The target was an anti-sigma-factor antagonist from Intrasporangium, or possibly one domain of it: MEDVNESGLVHVTLDERSLPHDLLLLRASTAECLTRGRGSVVVDISSLRRLSSETIAALLWTRRKCSGLGIGFTIVGARAAAAQSLSRCGMAEQLTVGGG

The starting binder was a nanobody, numbered sequentially along its chain: EVQLLESGGGLVQAGDSLRLSCAASGRTFGTVAMGWFRQAPGKEREFVAAIPLSDGFAYYADSVKGRFTISRDNAKNTVYLQMNSLKPEDTAIYYCAAVRLYRLSSGVISAKYTYWGQGTQVTVSS

The site centered on the target helix from P20 to R36, where L23, L24, L25 and A28 offered a nonpolar surface among H21, R27 and E32. The nanobody's CDR2 lay over target L24 and R27, and its framework met P20, H21 and E54. CDR3 reached across target L25 to pair with the strand containing L9 and V10.

All structures and binding effects described here were computed, not measured. Each mutant was compared with the incumbent, the best design up to that point.

## F57H/A111V/Y113T

Nanobody F57 lay against target R27, A111 against L25, and Y113 against H21 and L25. Replacing them together was predicted to diminish binding sharply. No reliable complex emerged, so the loss could not be traced to any one substitution.

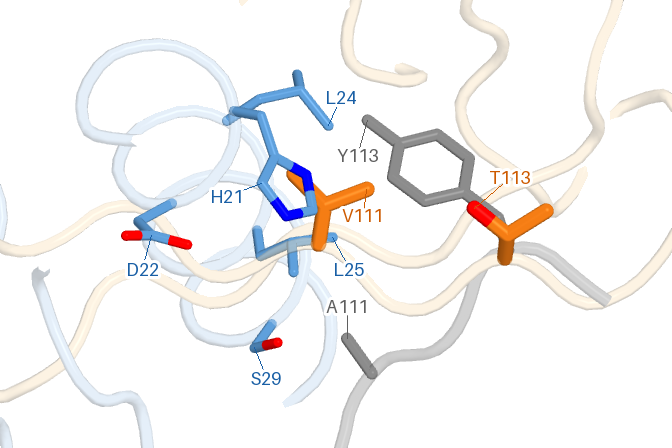
Y113T and A111V near target H21, L24 and L25, overlaid on the earlier pose, with old side chains gray, new ones orange and target residues blue. Only one of the repeated predictions is pictured each time, with dashes for its possible hydrogen bonds; the description keeps to bonds found in a majority of the models.

## P52V/F57H/A111V

This mutant repeated F57H and A111V and also replaced nanobody P52, which touched target L24 and R27. The result was a predicted gain, and it became the incumbent.

V52 met target R27 and A28, while H57 and V111 kept their predecessors' partners. Nanobody F37 and Y113 engaged target H21 through new packing and hydrogen bonding, respectively, although Y113 left L25 and I109 lost its backbone bond to H11. The valines may have fitted the helix better, but no substitution was isolated.

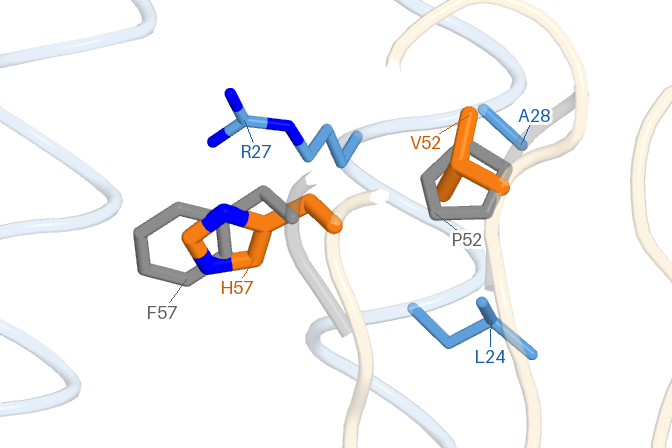
P52V and F57H beside target L24, R27 and A28.

## R103Y/S106G/I109V

In the incumbent, nanobody R103 sat near the like-charged target R36, S106 had no lasting partner, and I109 touched G8 and V10 while bonding to the L9 backbone. Predicted binding was essentially unchanged, and the incumbent stayed.

Y103 hydrogen-bonded to target E32 and rested on R36, and V109 preserved the strand pairing. Any relief of repulsion may have been offset elsewhere, since nanobody F37 lost target H21.

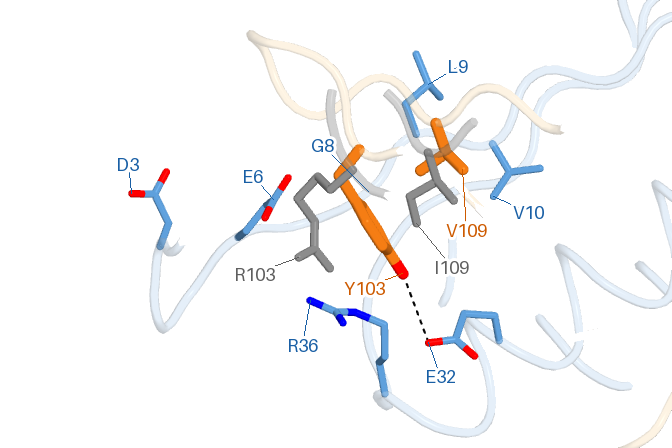
I109V and R103Y with target G8, L9, V10, E32 and R36.

## H57Q/Y59M/V111Y

Nanobody H57 touched target R27, Y59 spanned P20, L23, L24 and R27, and V111 touched L25. These substitutions brought a large predicted loss, with no dependable binding mode. Removing two rings from CDR2 may have cost packing, or tyrosine may have crowded target L25.

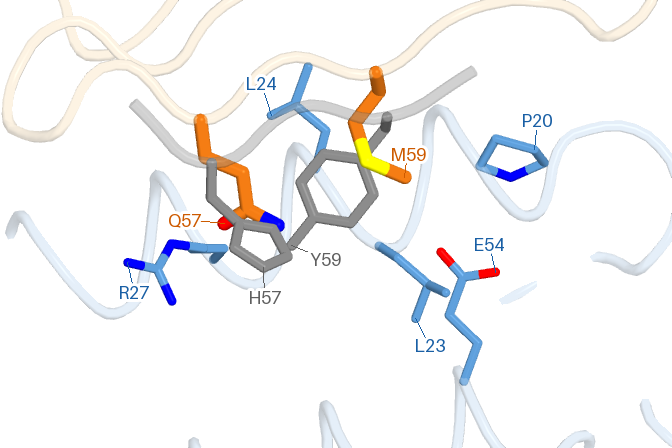
Y59M and H57Q near target P20, L23, L24 and R27.

## D55S/R103L/V108P

Nanobody D55 formed a salt bridge with target R27, R103 lay near R36, and V108 grazed L9. The mutant was predicted to diminish binding greatly.

The nanobody shifted: L103 reached target H11, S55 and P108 held no stable contacts, and A33, F37 and F47 lost their packing on the helix. The missing salt bridge was a plausible cause, as was a proline beside the strand pairing.

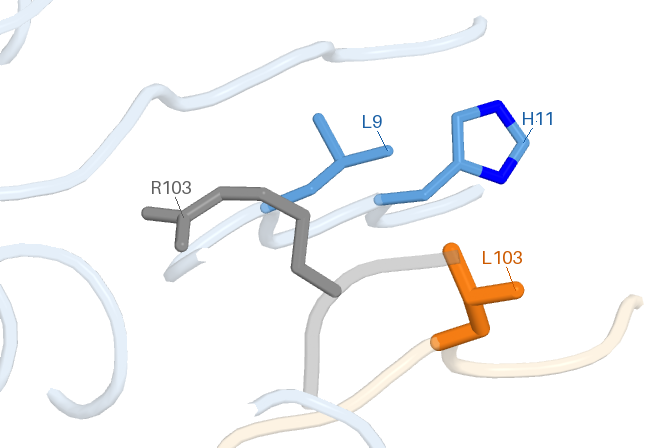
R103L near target L9 and H11, with the old binder overlaid on the new pose.

## Y102T

Nanobody Y102 rested on the target's terminal M1. Threonine made no appreciable difference to predicted binding and was not kept. That contact disappeared, as did the hydrogen bond from nanobody Y113 to target H21, suggesting that neither was essential here.

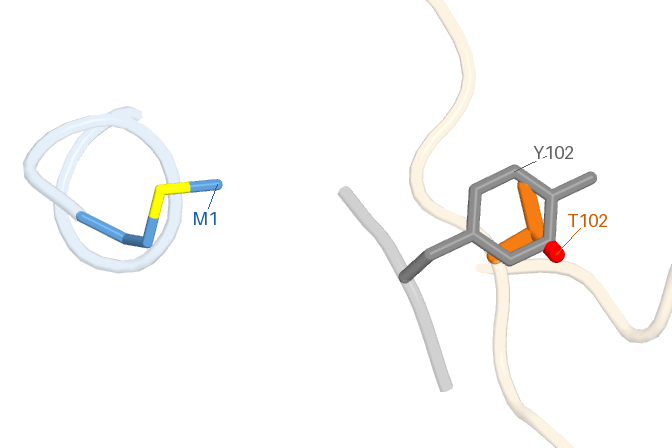
Y102T beside target M1.

## A50W/V52Y/Y59W

Nanobody A50 touched target L24, V52 touched R27 and A28, and Y59 lay along the helix from P20 to R27. Enlarging all three produced a severe predicted loss. The complex could not be modelled with confidence, probably because this closely packed surface had too little room for the added bulk.

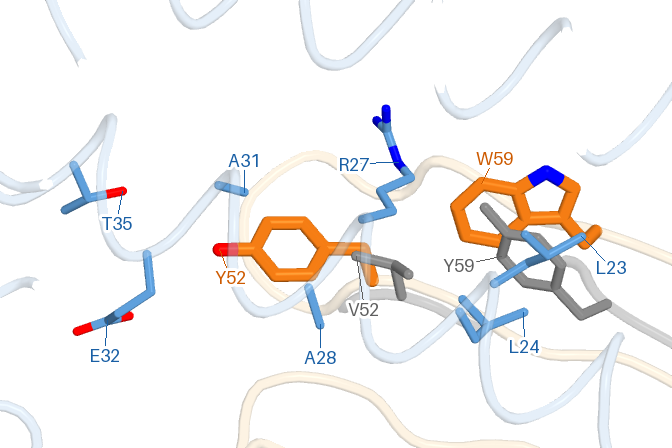
Y59W and V52Y near target L23, L24, R27 and A28.

## R103Y

Here nanobody R103, still close to target R36, was replaced alone. Tyrosine was predicted to boost binding, and this mutant became the incumbent.

Y103 both lay against target R36 and hydrogen-bonded to it, so the likely benefit was exchanging charge repulsion for a neutral, polar ring. By inference, S106G, I109V or both had masked that benefit earlier.

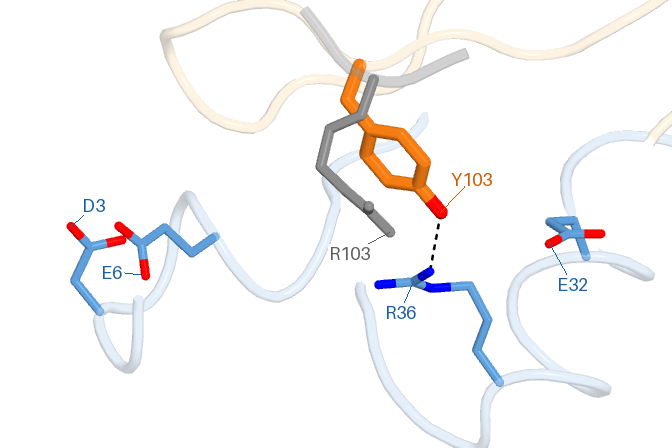
R103Y with target E32 and R36.

## V99S/S105D/V108D

Nanobody V99 brushed target L25, S105 had no persistent partner, and V108 touched L9. The combination gave a predicted loss.

S99 and D105 made no lasting contact, D108 stayed on target L9, and nanobody F37 left H21. These modest changes did not clearly explain the result.

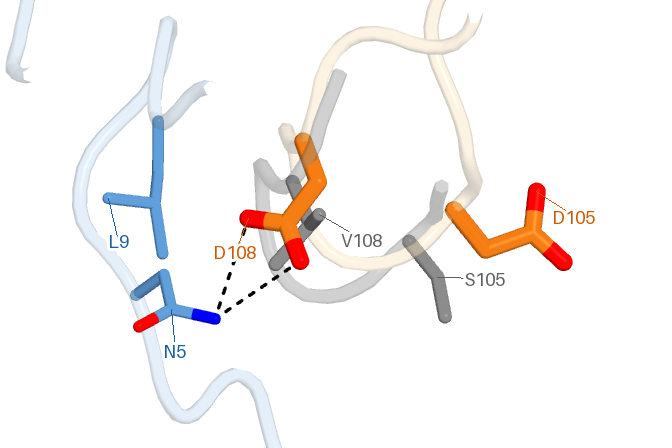
V108D and S105D near target N5 and L9.

## V99S/V108D/Y113T

V99S and V108D returned with a substitution at nanobody Y113, which leaned on and hydrogen-bonded to target H21. This set was predicted to boost binding and was carried forward.

T113 kept the hydrogen bond, S99 grazed target L24 and L25, and D108 remained on L9. A small hydroxyl-bearing residue apparently sufficed at H21. Yet Y113T had also appeared in the first mutant's large predicted loss, so its effect seemed to depend on context.

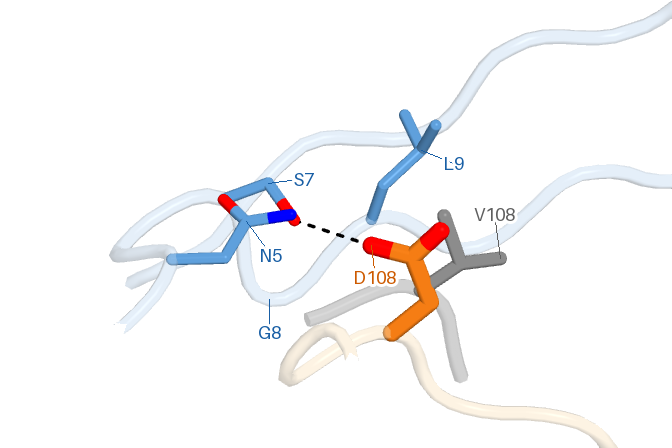
V108D beside target N5, S7, G8 and L9.

## S106T

Nanobody S106 only skimmed target N5 and S7. Threonine left predicted binding about level, and the incumbent stood. T106 found no regular partner, consistent with a position at the edge of the interface.

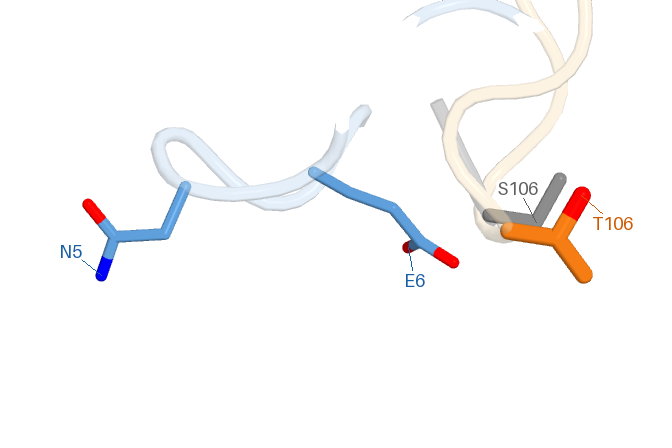
S106T near target N5 and E6.

## S106N

The same serine, with its glancing contacts to target N5 and S7, became asparagine. The prediction was neutral, and serine was retained. The amide formed no stable contact either, suggesting that this position contributed little.

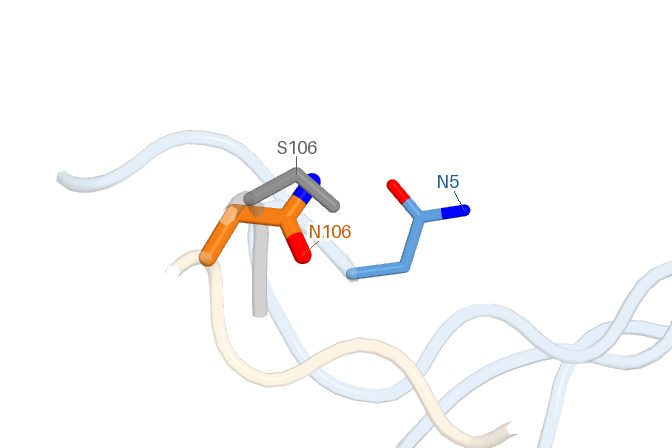
S106N near target N5.

## Y59N/S99D/Y103H

Nanobody Y59 covered target L23, L24 and R27, S99 grazed L24 and L25, and Y103 now hydrogen-bonded to E32. Together the substitutions were predicted to diminish binding.

The pose moved. N59 hydrogen-bonded to the target's P20 backbone and D99 to H21, but H103 only brushed R36, and nanobody K65 lost its salt bridge to target E54. The new bonds probably could not repay the loss of that bridge and of the tyrosines' contacts.

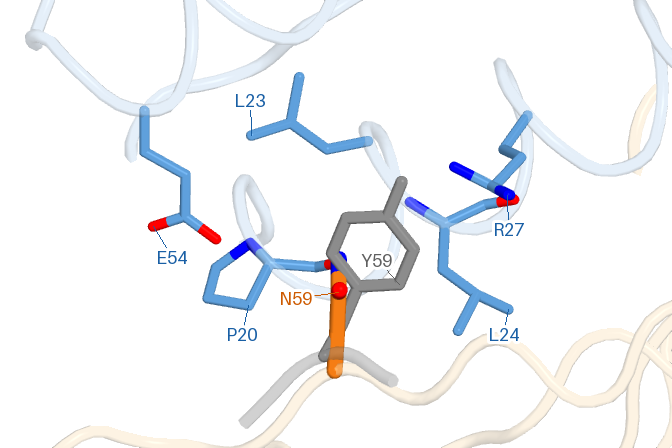
Y59N with target P20, L23, L24, R27 and E54.

## D55G/H57K/G107N

Nanobody D55 and H57 both engaged target R27, while G107 lightly touched N5, S7, G8 and L9. A large predicted loss followed, and no trustworthy pose remained. Removing the acid and adding a lysine may have turned attraction to R27 into repulsion, though losing the flexible glycine could also have mattered.

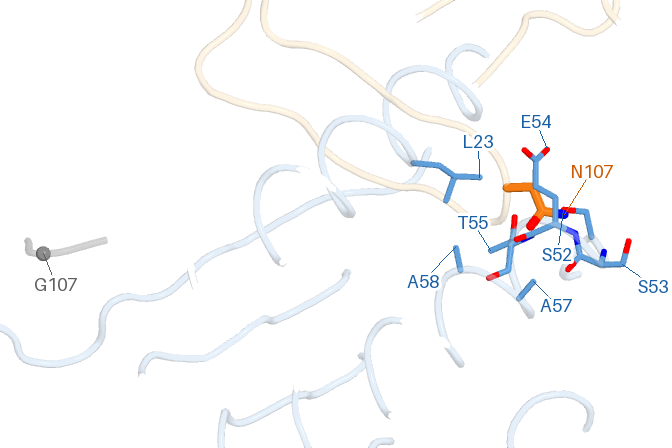
G107N, overlaid on the earlier pose, with target L23, S53, E54 and T55.

## V32Q

Nanobody V32 in CDR1 sat against target A28. Glutamine alone was predicted to diminish binding drastically, leaving the docking uncertain. A long, polar side chain presumably fitted poorly where a compact hydrophobe had met the alanine's methyl group.

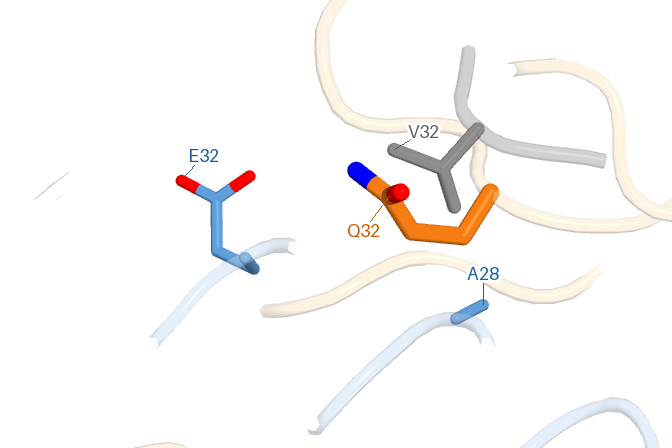
V32Q beside target A28 and E32.

## D55T/Y59N/Y103F

Nanobody D55 paired with target R27, Y59 covered L23, L24 and R27, and Y103 hydrogen-bonded to E32. The predicted loss was large, with no convincing complex. The mutant gave up a charge, a broad ring and a hydroxyl at once, and any of these could have contributed.

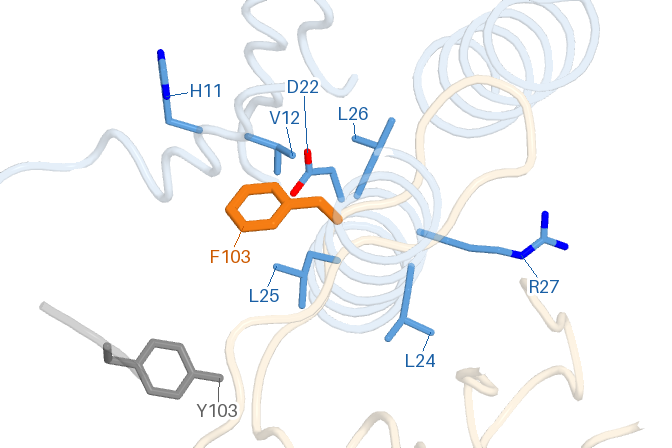
Y103F, overlaid on the earlier pose, with target D22, L24, L25 and R27.

## V52D/D55Y/Y59W

Nanobody V52, D55 and Y59 all met target R27, with Y59 also touching L23 and L24. This rearrangement was predicted to diminish binding heavily and yielded no secure pose. An acid at position 52 apparently could not stand in for D55, at least alongside two bulkier side chains.

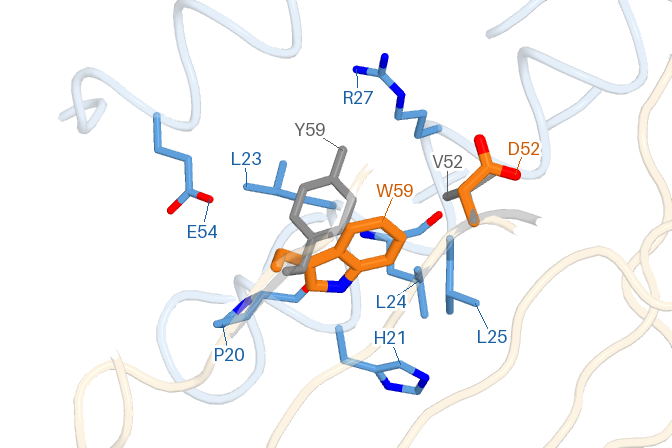
Y59W and V52D, overlaid on the earlier pose, near target L23, L24 and R27.

## G30R/I51M/S105D

Nanobody G30 and S105 had no consistent target partners, and I51 just reached L24. The mutant delivered a predicted gain and took over as incumbent.

R30 and D105 remained unengaged and M51 still only grazed target L24, so the contacts did not explain the gain. It did suggest that S105D, part of an earlier predicted loss, was not inherently harmful.

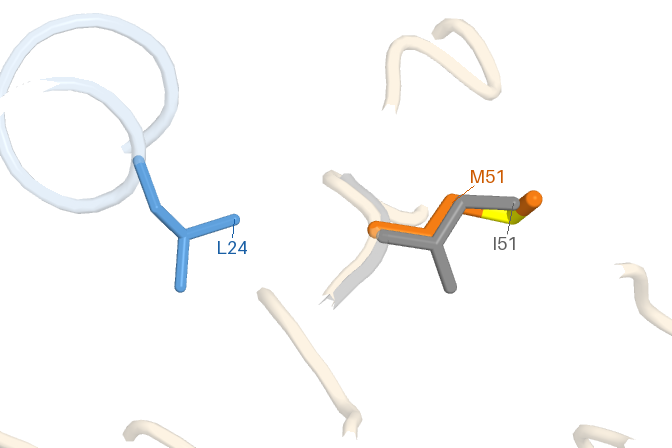
I51M beside target L24.

## A33V

Nanobody A33 lay against target L24. Valine caused a large predicted loss.

V33 still touched L24, but nanobody Y59 lost target R27, I109 lost G8, and V111 lost its contact with A28. The branched side chain probably acted as a wedge, loosening both CDR2 and CDR3.

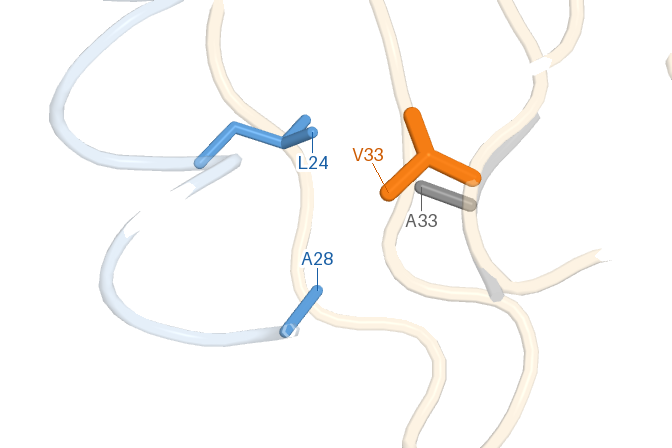
A33V beside target L24 and A28.

## The resulting nanobody

The best design was the G30R/I51M/S105D mutant, which also carried P52V/F57H/A111V, R103Y and V99S/V108D/Y113T. Its interface was modelled confidently, with a large predicted gain over the start.

Its sequence was: EVQLLESGGGLVQAGDSLRLSCAASGRTFRTVAMGWFRQAPGKEREFVAAMVLSDGHAYYADSVKGRFTISRDNAKNTVYLQMNSLKPEDTAIYYCAASRLYYLDSGDISVKTTYWGQGTQVTVSS

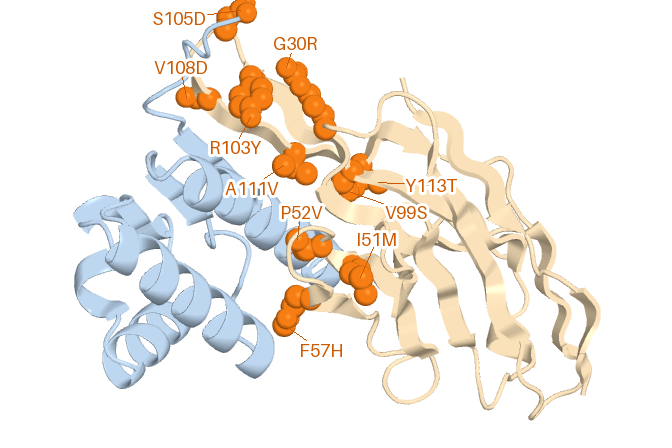
The final complex, with the target pale blue, the nanobody pale orange and side chains that differ from the start as orange spheres.

The predictions favored a close fit to the target helix, using compact nonpolar side chains: nanobody V32 and V52 at target A28, A33 and A50 at L24, and V111 across L25, A28 and S29. Single substitutions showed the constraint most clearly, with neither glutamine at 32 nor valine at 33 tolerated.

Around that core, the favored design placed Y59 along target P20, L23, L24 and R27, with H57 and the acidic D55 also meeting R27. Every mutant replacing D55 or Y59 gave a predicted loss, though always alongside other substitutions. Nanobody F37, F47 and T113 surrounded target H21, K65 paired with E54, and I109 bonded to the L9 backbone. Near target E32 and R36, tyrosine at nanobody position 103 was preferred to arginine, while positions 102 and 106 tolerated the changes tried.

The predictions argued against extra bulk over target L24 and A28, positive charge facing R36 or probably R27, and trading broad aromatic packing for isolated hydrogen bonds.